# A nanobody against a bacterial DUF2442 domain protein

The surface this nanobody covers on its target, a bacterial DUF2442 domain-containing protein, is a mix of short helices, loops and an extended stretch near the C-terminus. Hydrophobic patches lie among acidic and basic side chains. All structures here are modeled, so every effect on binding is a prediction rather than a measurement.

Target sequence: MFYPIAVKALPSYKLHIEYSDGVIGKLDVSHLVGKGVFAFWNDYHNFEKVYISHNRAIAWSDEIDICPDAAYMEITGKTPHEVFPTLRKELVHA

Starting nanobody: EVQLVESGGGLVQPGGSLRLSCTASGMIFGIYEMGWYRQAPGNQRELAATITIFGRIDYADSVKGRFTISRDKNTVYLQMNSLKPEDTAVYYCHLFPLGRRLRGPEYWGQGTQVTVSS

Predicted starting complex, target first:
């Protein structure tokens, strides 16, 4: 089981993130800037206020966060199947 | 109920172009990764292109420089240029949903035929 324990904003919309299992990495979130709730980041001082929330989200407010599992997969390059080996395979018929 | 709506396939001459699209609806959570896998007759399904919510892109070596993947929310696009007969395949939209500590199933589209022939 892994969860984030520390986060810090870096220049150019990057985050330094540390996880409970010792994974440490940088995440580039620039592709989200200006989109939806992330318009909040248009003021860079707002982006810099990132923290680990009580429920272990990577957050800027109660309304603005990113999924720590997605960040983990992005940092490590691991596939969802590598991270969660119990995923079901299913073809959904439309 | 999750639904994947694919479009854009068809028959094209060598050197031509096609643009595939795939829109996901019915998701309660966001989508971490979307993309396209392809399968030619007699072959295993292989990655063509994928893109994550953070913008990380993976291409098969055989399509690099000719295919461009892009994403707008729950819609993924594959611009296929300089098409070759070897690109002939069924192209399957694929997505992996986002969620805390638990993942729902991955999703596959019904497939879109792309045929490159003179």
């Amino acid at each position: 089981m892994f969860y984030p324990i520390a986060v810090k904003a870096l220049p150019s919309y990057k985050l330094h993130i540390e996880y409970s299992d010792g994974v440490i990495g940088k995440l580039d979130v620039s592709h989200l800037v200006g989109k939806g709730v992330f318009a909040f980041w248009n003021d860079y001082h707002n982006f810099e206020k990132v923290y680990i929330s009580h429920n272990r989200a990577i957050a800027w407010s109660d309304e603005i966060d990113i999924c720590p599992d997605a960040a983990y997969m992005e940092i490590t390059g691991k596939t969802p199947h590598e991270v969660f080996p119990t995923l079901r395979k299913e073809l959904v018929h439309a | 109920e999750v639904q994947l709506v694919e479009s854009g396939g068809g028959l094209v001459q060598p050197g031509g172009s096609l643009r595939l699209s795939c829109t996901a609806s019915g998701m309660i959570f966001g989508i971490y990764e979307m993309g396209w896998y392809r399968q030619a007759p007699g072959n295993q399904r292989e990655l063509a292109a994928t893109i994550t919510i953070f913008g990380r892109i993976d291409y098969a070596d055989s399509v690099k420089g000719r295919f461009t993947i892009s994403r707008d929310k729950n819609t993924v696009y594959l611009q296929m240029n300089s098409l070759k007969p070897e690109d002939t395949a069924v192209y399957y939209c694929h997505l992996f949903p986002l969620g805390r500590r638990l993942r729902g199933p991955e999703y596959w589209g019904q497939g879109t035929q792309v045929t490159v022939s003179s």

Numbering runs sequentially along each chain and follows no antibody scheme. At the start, the binder's Y32 in CDR1 and T52, F54 and R56 in CDR2 gather around target E74. CDR3 reaches from the target's N-terminus across to its C-terminal stretch. Each round makes one or more swaps in the binder and is compared with the working design, the best one so far.

## CDR2 and CDR3 contacts

Round 1 combines F54P, F96Q and G104M, and comes out behind in the prediction. The binder's F54 had packed against target L27, V29, L32, A70 and E74, with a backbone hydrogen bond to H31. In CDR3, F96 had rested on target P80 and L87, while G104 only grazed L87. The variant has no reliable pose. Losing two aromatic rings from largely hydrophobic sites is a plausible cause, but no single swap can be blamed.

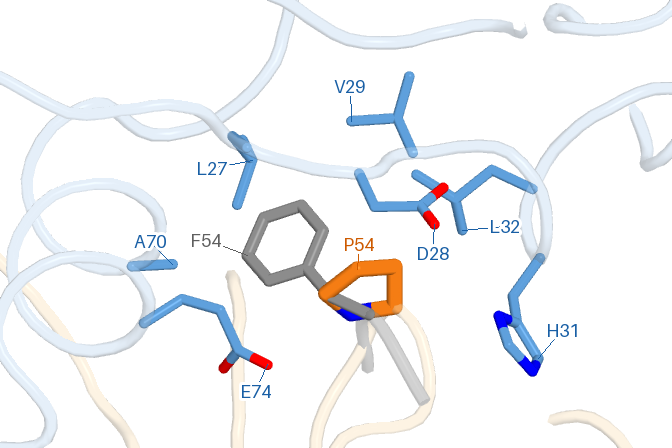
F54P laid onto the earlier pose near target L27, V29, L32 and E74, with the old side chain gray, the new one orange and target residues blue. Throughout, dashed lines are the polar contacts of just the one model drawn; the description keeps to bonds found in a majority of the models.

Round 2 tries R101V, which also falls behind in the prediction. The CDR3 arginine had hydrogen-bonded to the backbone of target F2. Valine is short and has no side-chain donor, which may be why the model finds no dependable placement for the binder.

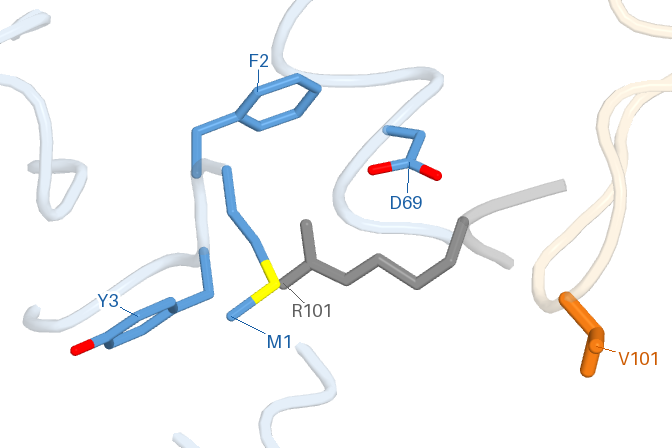
R101V laid onto the earlier pose, with target M1, F2, Y3 and D69.

With F54Y, round 3 comes out behind in the prediction. Tyrosine keeps the ring that lay against target L27, V29 and L32 and adds only a hydroxyl, yet the complex becomes uncertain. The hydrophobic pocket may lack either room or a partner for that polar tip.

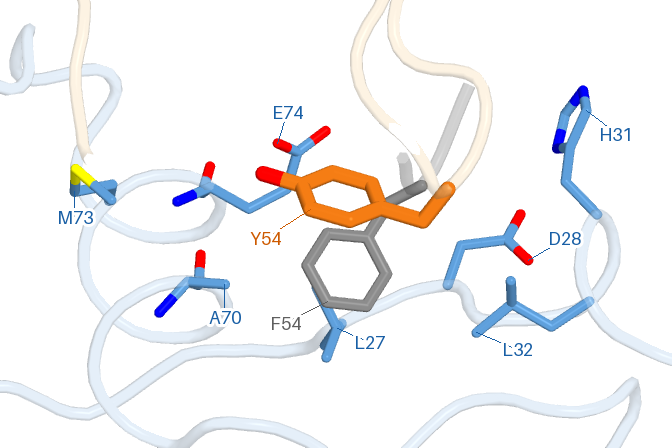
F54Y laid onto the earlier pose, among target L27, D28, L32 and E74.

Round 4 brings together F54L, L98M and G99Q, and the prediction puts it behind. In CDR3, L98 had packed on target C67 and G99 had brushed the same residue. Leucine at 54 stays hydrophobic but may fill the pocket less well than a ring. With three swaps and no settled pose, the cause stays open, and the starting sequence remains the working design.

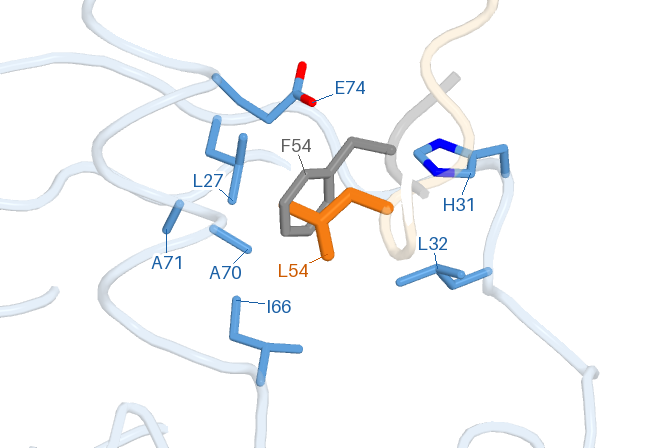
F54L with target L27, H31, L32, I66 and A70.

## The basic stretch of CDR3 and the target's E74 helix

Round 5 makes R100E and comes out ahead in the prediction. The CDR3 arginine had only skimmed target N55, A57, D65, P68 and D69, and the glutamate holds no steady contact at all. The contacts do not explain the gain, though the swap does temper a very basic loop that also carries R101 and R103. R100E joins the working design.

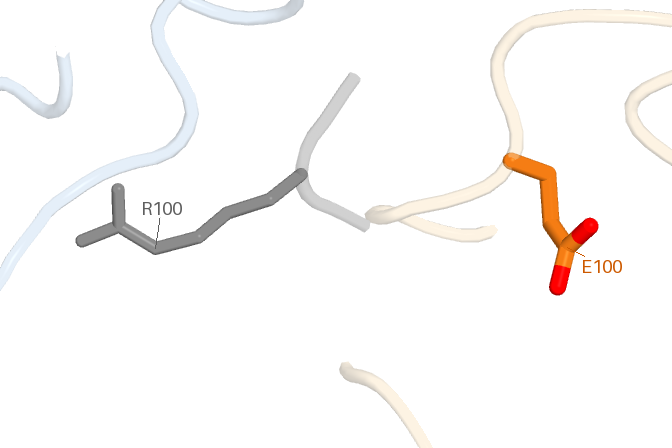
R100E, with the old binder laid onto the new pose and no target residue near enough to draw.

R56V, L98K and R103K make up round 6, which lands far behind in the prediction. The binder's R56 had packed on target E74 and formed a salt bridge with it, L98 had lain against target C67, and R103 had no lasting partner. No trustworthy pose emerges. Placing a charged lysine at a hydrophobic contact could be costly, as could valine's lack of a donor for E74, but the effects cannot be separated.

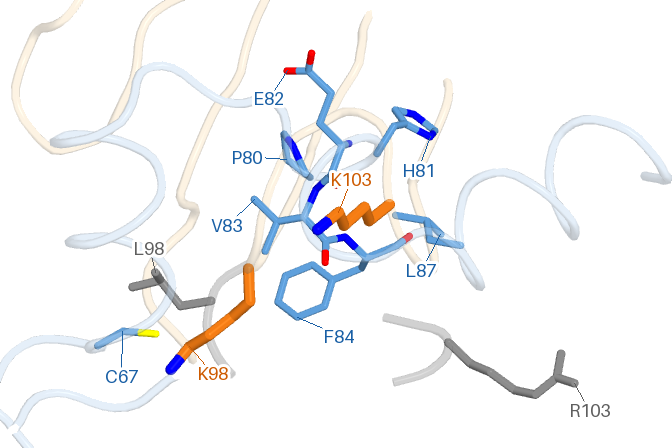
L98K and R103K laid onto the earlier pose, with target C67, P80, H81, F84 and L87.

Round 7, G104L, comes out far behind in the prediction. Glycine had made only glancing contact with target L87, and with leucine the binder has no clear placement. So small a contact does not account for the loss. Leucine may disturb the shape of this part of CDR3.

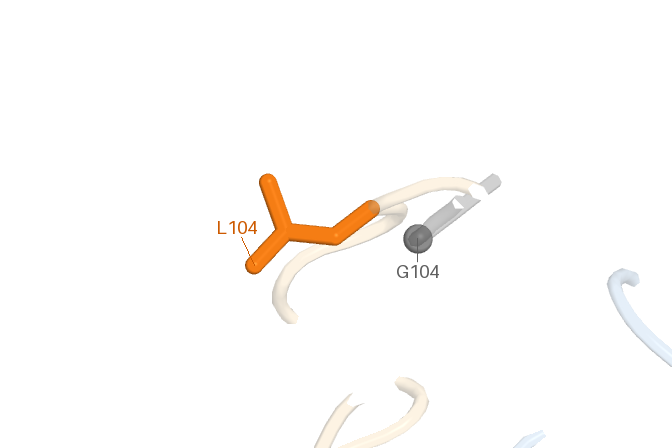
G104L laid onto the earlier pose, with no target residue close enough to show.

In round 8, Y32G leaves the design far behind in the prediction. The CDR1 tyrosine had laid its ring on target A70 and M73 and hydrogen-bonded to E74. Glycine offers neither the ring nor the hydroxyl, which likely explains why the modeled complex loses definition.

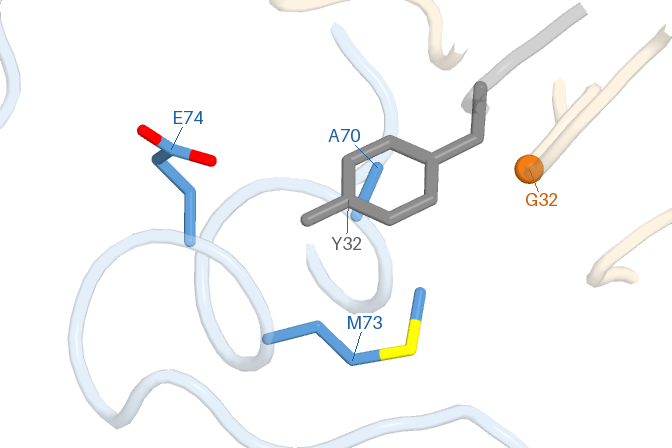
Y32G beside target A70, M73 and E74.

Round 9 tests R101M, and the prediction places it far behind. In the working design, this arginine packs on target M1 and D69, hydrogen-bonds to the F2 backbone and forms a salt bridge with D69. Methionine is long and flexible but uncharged, and it yields no convincing pose. Together with the valine result, this suggests that the site depends on arginine's charged, hydrogen-bonding head.

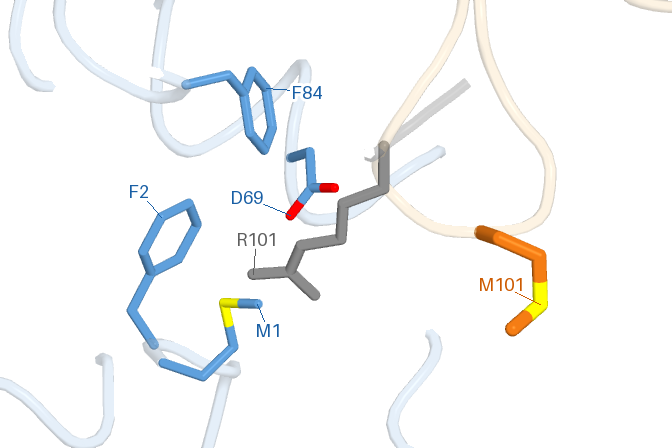
R101M laid onto the earlier pose, near target M1, F2, D69 and F84.

## The target surface around F84, C67 and M73

Round 10 makes G104P, which comes out ahead in the prediction. Where glycine had just reached target L87, proline packs on F84 and L87, and its backbone hydrogen-bonds to that of R88. The binder's F96 gains packing on target M73 and F84 while giving up H81, and its E100 forms a salt bridge with target R88. Proline probably holds the loop in a shape that fits this surface, which leucine would not enforce. The working design now carries R100E and G104P.

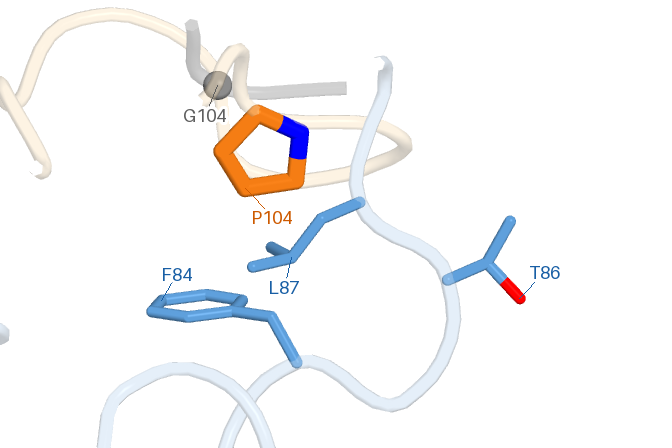
G104P with target F84, T86 and L87.

For round 11 the swap is E33D, and it falls far behind in the prediction. The CDR1 glutamate had made only marginal contact with target P80, yet shortening it by one carbon leaves the pose unresolved. Its target contacts give no explanation, though it may help support the binder's own loops.

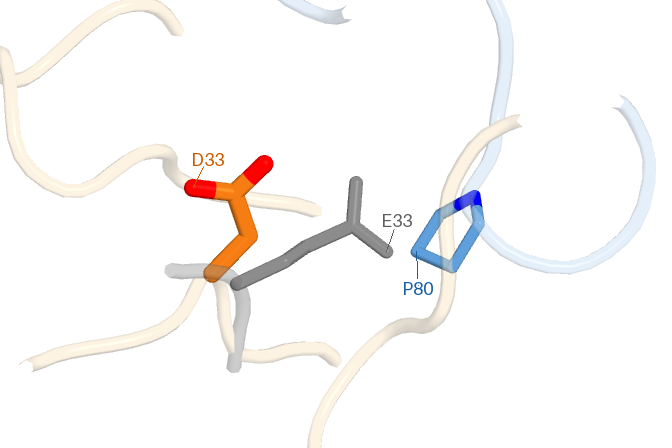
E33D laid onto the earlier pose, next to target P80.

L98A, in round 12, comes out far behind in the prediction. Leucine had packed on target C67 and A70, whereas alanine scarcely reaches C67 and the binder shifts position. Other contacts go too: binder L4 with target V92, binder R101 with target M1, and the salt bridge from E100 to target R88. In this background, the smaller side chain appears to let the whole interface slip.

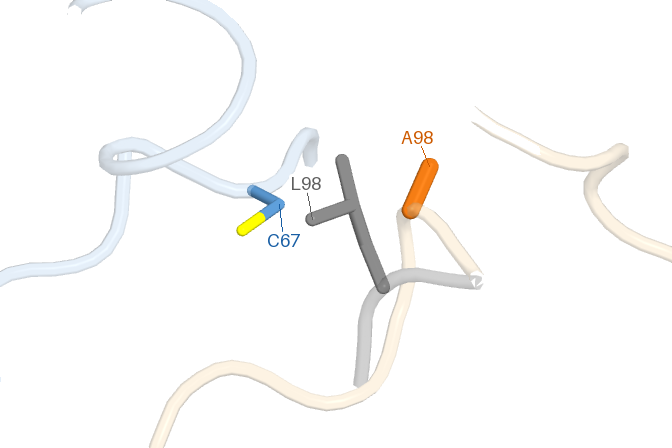
L98A at target C67, with the old binder laid onto the new pose.

Round 13 tries L98V and is likewise far behind in the prediction. Valine replaces the leucine that lay on target C67 and A70, and the model cannot place the variant with any assurance. Its branch close to the backbone may suit the loop poorly, so hydrophobic character alone seems insufficient here.

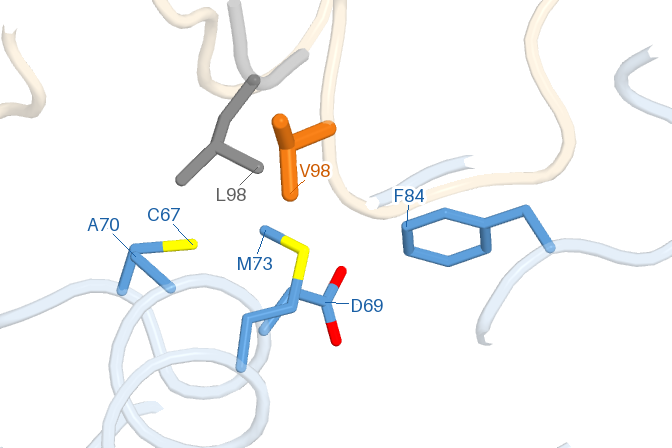
L98V with target C67, D69, A70, M73 and F84.

Round 14 introduces Y32W, which the prediction puts far behind. Tryptophan keeps the packing on target A70 and M73 and extends to P80, but lacks tyrosine's hydrogen bonds to the side chain and backbone of E74. The binder's R101 also loses target M1, and its E106 loses target H81 and L87. Extra ring surface apparently cannot make up for the missing hydroxyl.

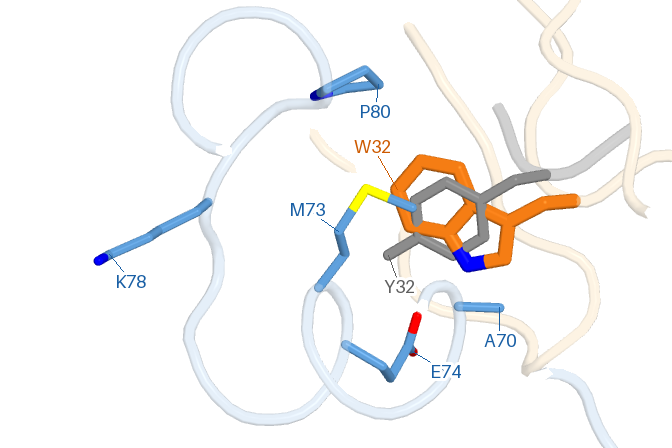
Y32W among target A70, M73, E74, K78 and P80.

With F96M, round 15 comes out far behind in the prediction. The phenylalanine had been nested among target M73, P80, F84 and L87, and methionine gives no well-defined complex. A flat, rigid ring probably fills this hydrophobic patch better than a flexible chain. That would also fit round 1, where glutamine here was one of the swaps.

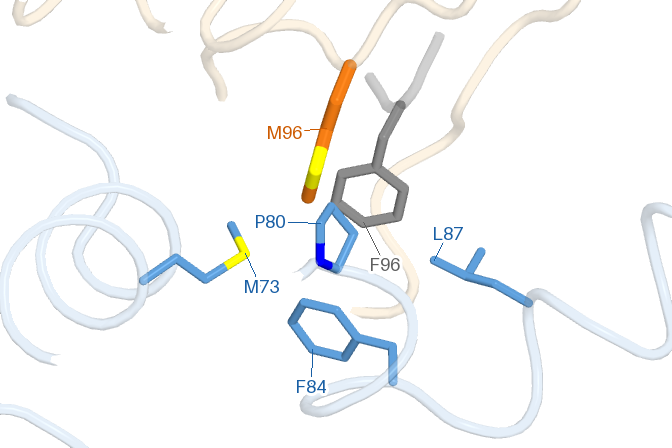
F96M facing target M73, P80, F84 and L87.

## Around target A70, E74 and R88

Round 16 combines R56S, L98A and P105A, and comes out ahead in the prediction. The binder's R56 had packed on target E74 and G77 and formed a salt bridge with E74, while serine makes a hydrogen bond to E74 instead. Alanine at 98 packs on target C67 and A70 as leucine did, and alanine at 105 keeps proline's contact with target R88. Elsewhere, binder Y32 gains packing on target E74, and binder R103 loses target T86.

L98A was far behind on its own, so its effect evidently depends on the accompanying swaps. They may let the binder settle close enough for alanine to reach the target, but none of the three can take sole credit. All are carried into the working design.

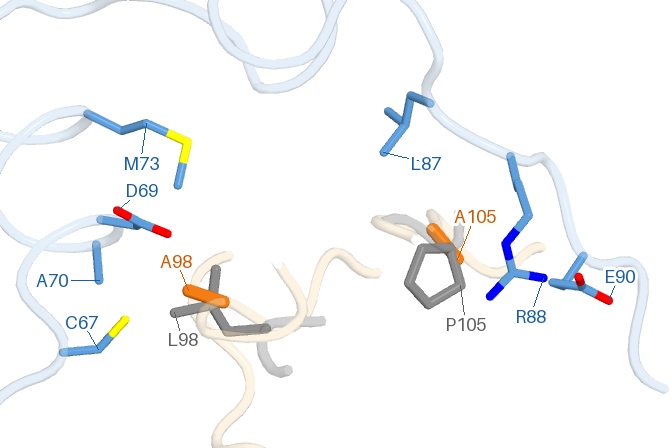
L98A and P105A with target C67, A70, M73, L87 and R88.

Round 17 makes Y32R and drops far behind in the prediction. Tyrosine had packed on target A70, M73 and E74, and hydrogen-bonded to both the side chain and backbone of E74. Arginine could in principle pair with that glutamate, but no credible pose results. A positive charge seems a poor substitute for a ring that holds its donor in place.

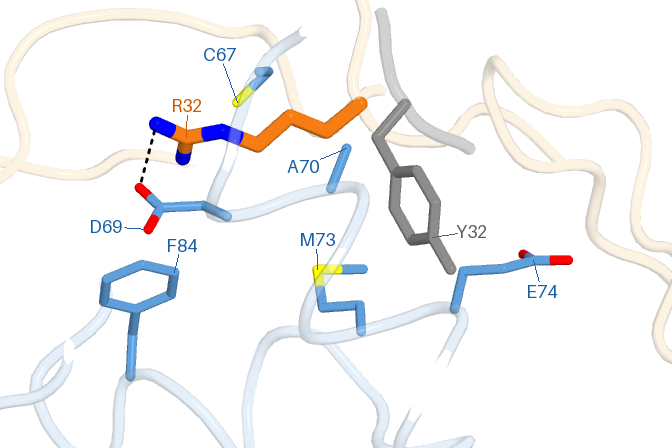
Y32R near target D69, A70, M73 and E74.

Y32I follows in round 18 and comes out far behind in the prediction. Isoleucine packs on target C67, D69, A70 and M73 but gives up all of tyrosine's contact with E74. The binder's A98 also loses target A70, and its R103 stops packing on target R88. As with tryptophan, packing without the E74 hydrogen bonds appears inadequate.

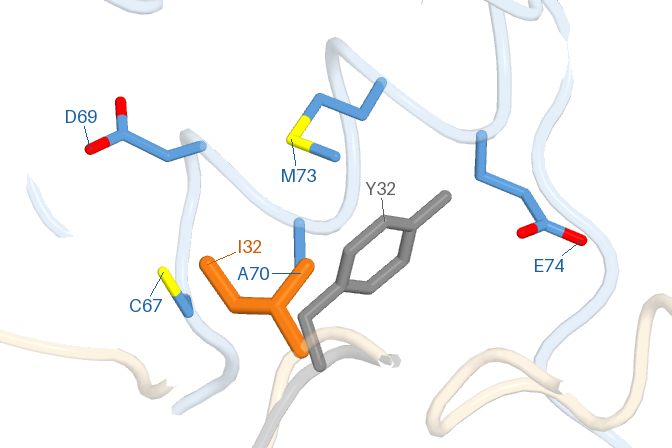
Y32I with target C67, D69, A70, M73 and E74.

In round 19, the prediction places Y32S far behind. Serine has a hydroxyl but makes none of tyrosine's bonds to target E74, and only brushes A70 and M73. The binder's A98 again loses target A70. The hydroxyl probably needs the length of the ring to reach its partner.

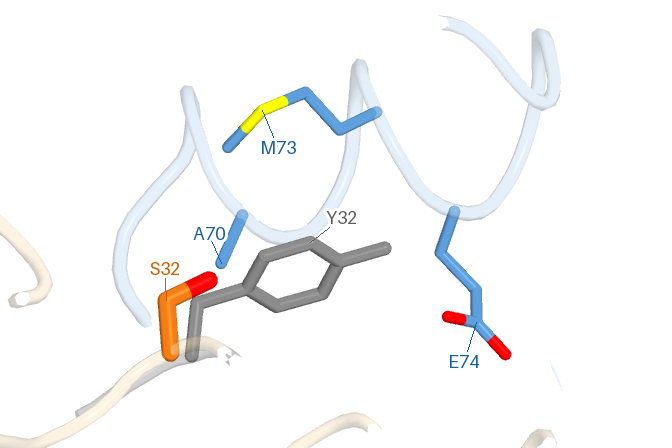
Y32S opposite target A70, M73 and E74.

## The complete interface

The best design overall is the one from round 16, carrying R56S, L98A, R100E, G104P and P105A. It comes out far ahead of the start in the prediction, and its modeled interface is well defined.

Final nanobody: EVQLVESGGGLVQPGGSLRLSCTASGMIFGIYEMGWYRQAPGNQRELAATITIFGSIDYADSVKGRFTISRDKNTVYLQMNSLKPEDTAVYYCHLFPAGERLRPAEYWGQGTQVTVSS

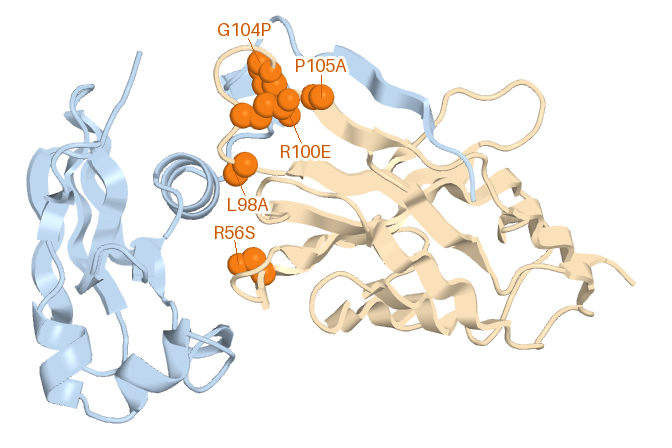
The whole final complex, with the target pale blue, the binder pale orange and side chains that differ from the start as orange spheres.

## What the target favors

The predictions favor aromatic anchors at binder positions 32, 54 and 96. Position 32 calls for tyrosine, whose ring covers target A70 and M73 while it hydrogen-bonds to E74, a residue that binder T52 and S56 also engage. Phenylalanine suits position 54, in the pocket lined by target L27, V29, L32, I66 and A71. It also suits position 96, against target M73, P80, F84 and L87.

In CDR3, the models prefer arginine at 101 for target D69 and the F2 backbone, glutamate over arginine at 100, and proline at 104 against target F84. The binder's P104, E106 and W108 make backbone hydrogen bonds along target R88, E90 and V92, so loop shape probably matters alongside side-chain chemistry. Alanine at 98 is favored only in the company of S56 and A105.

The predictions argue against replacing the binder's Y32, adding a hydroxyl to F54, trading F96 for a flexible chain or removing the charge of R101. They also disfavor leucine at 104, aspartate at 33 and shortening L98 on its own. A position that hardly contacts this target is not necessarily free to change.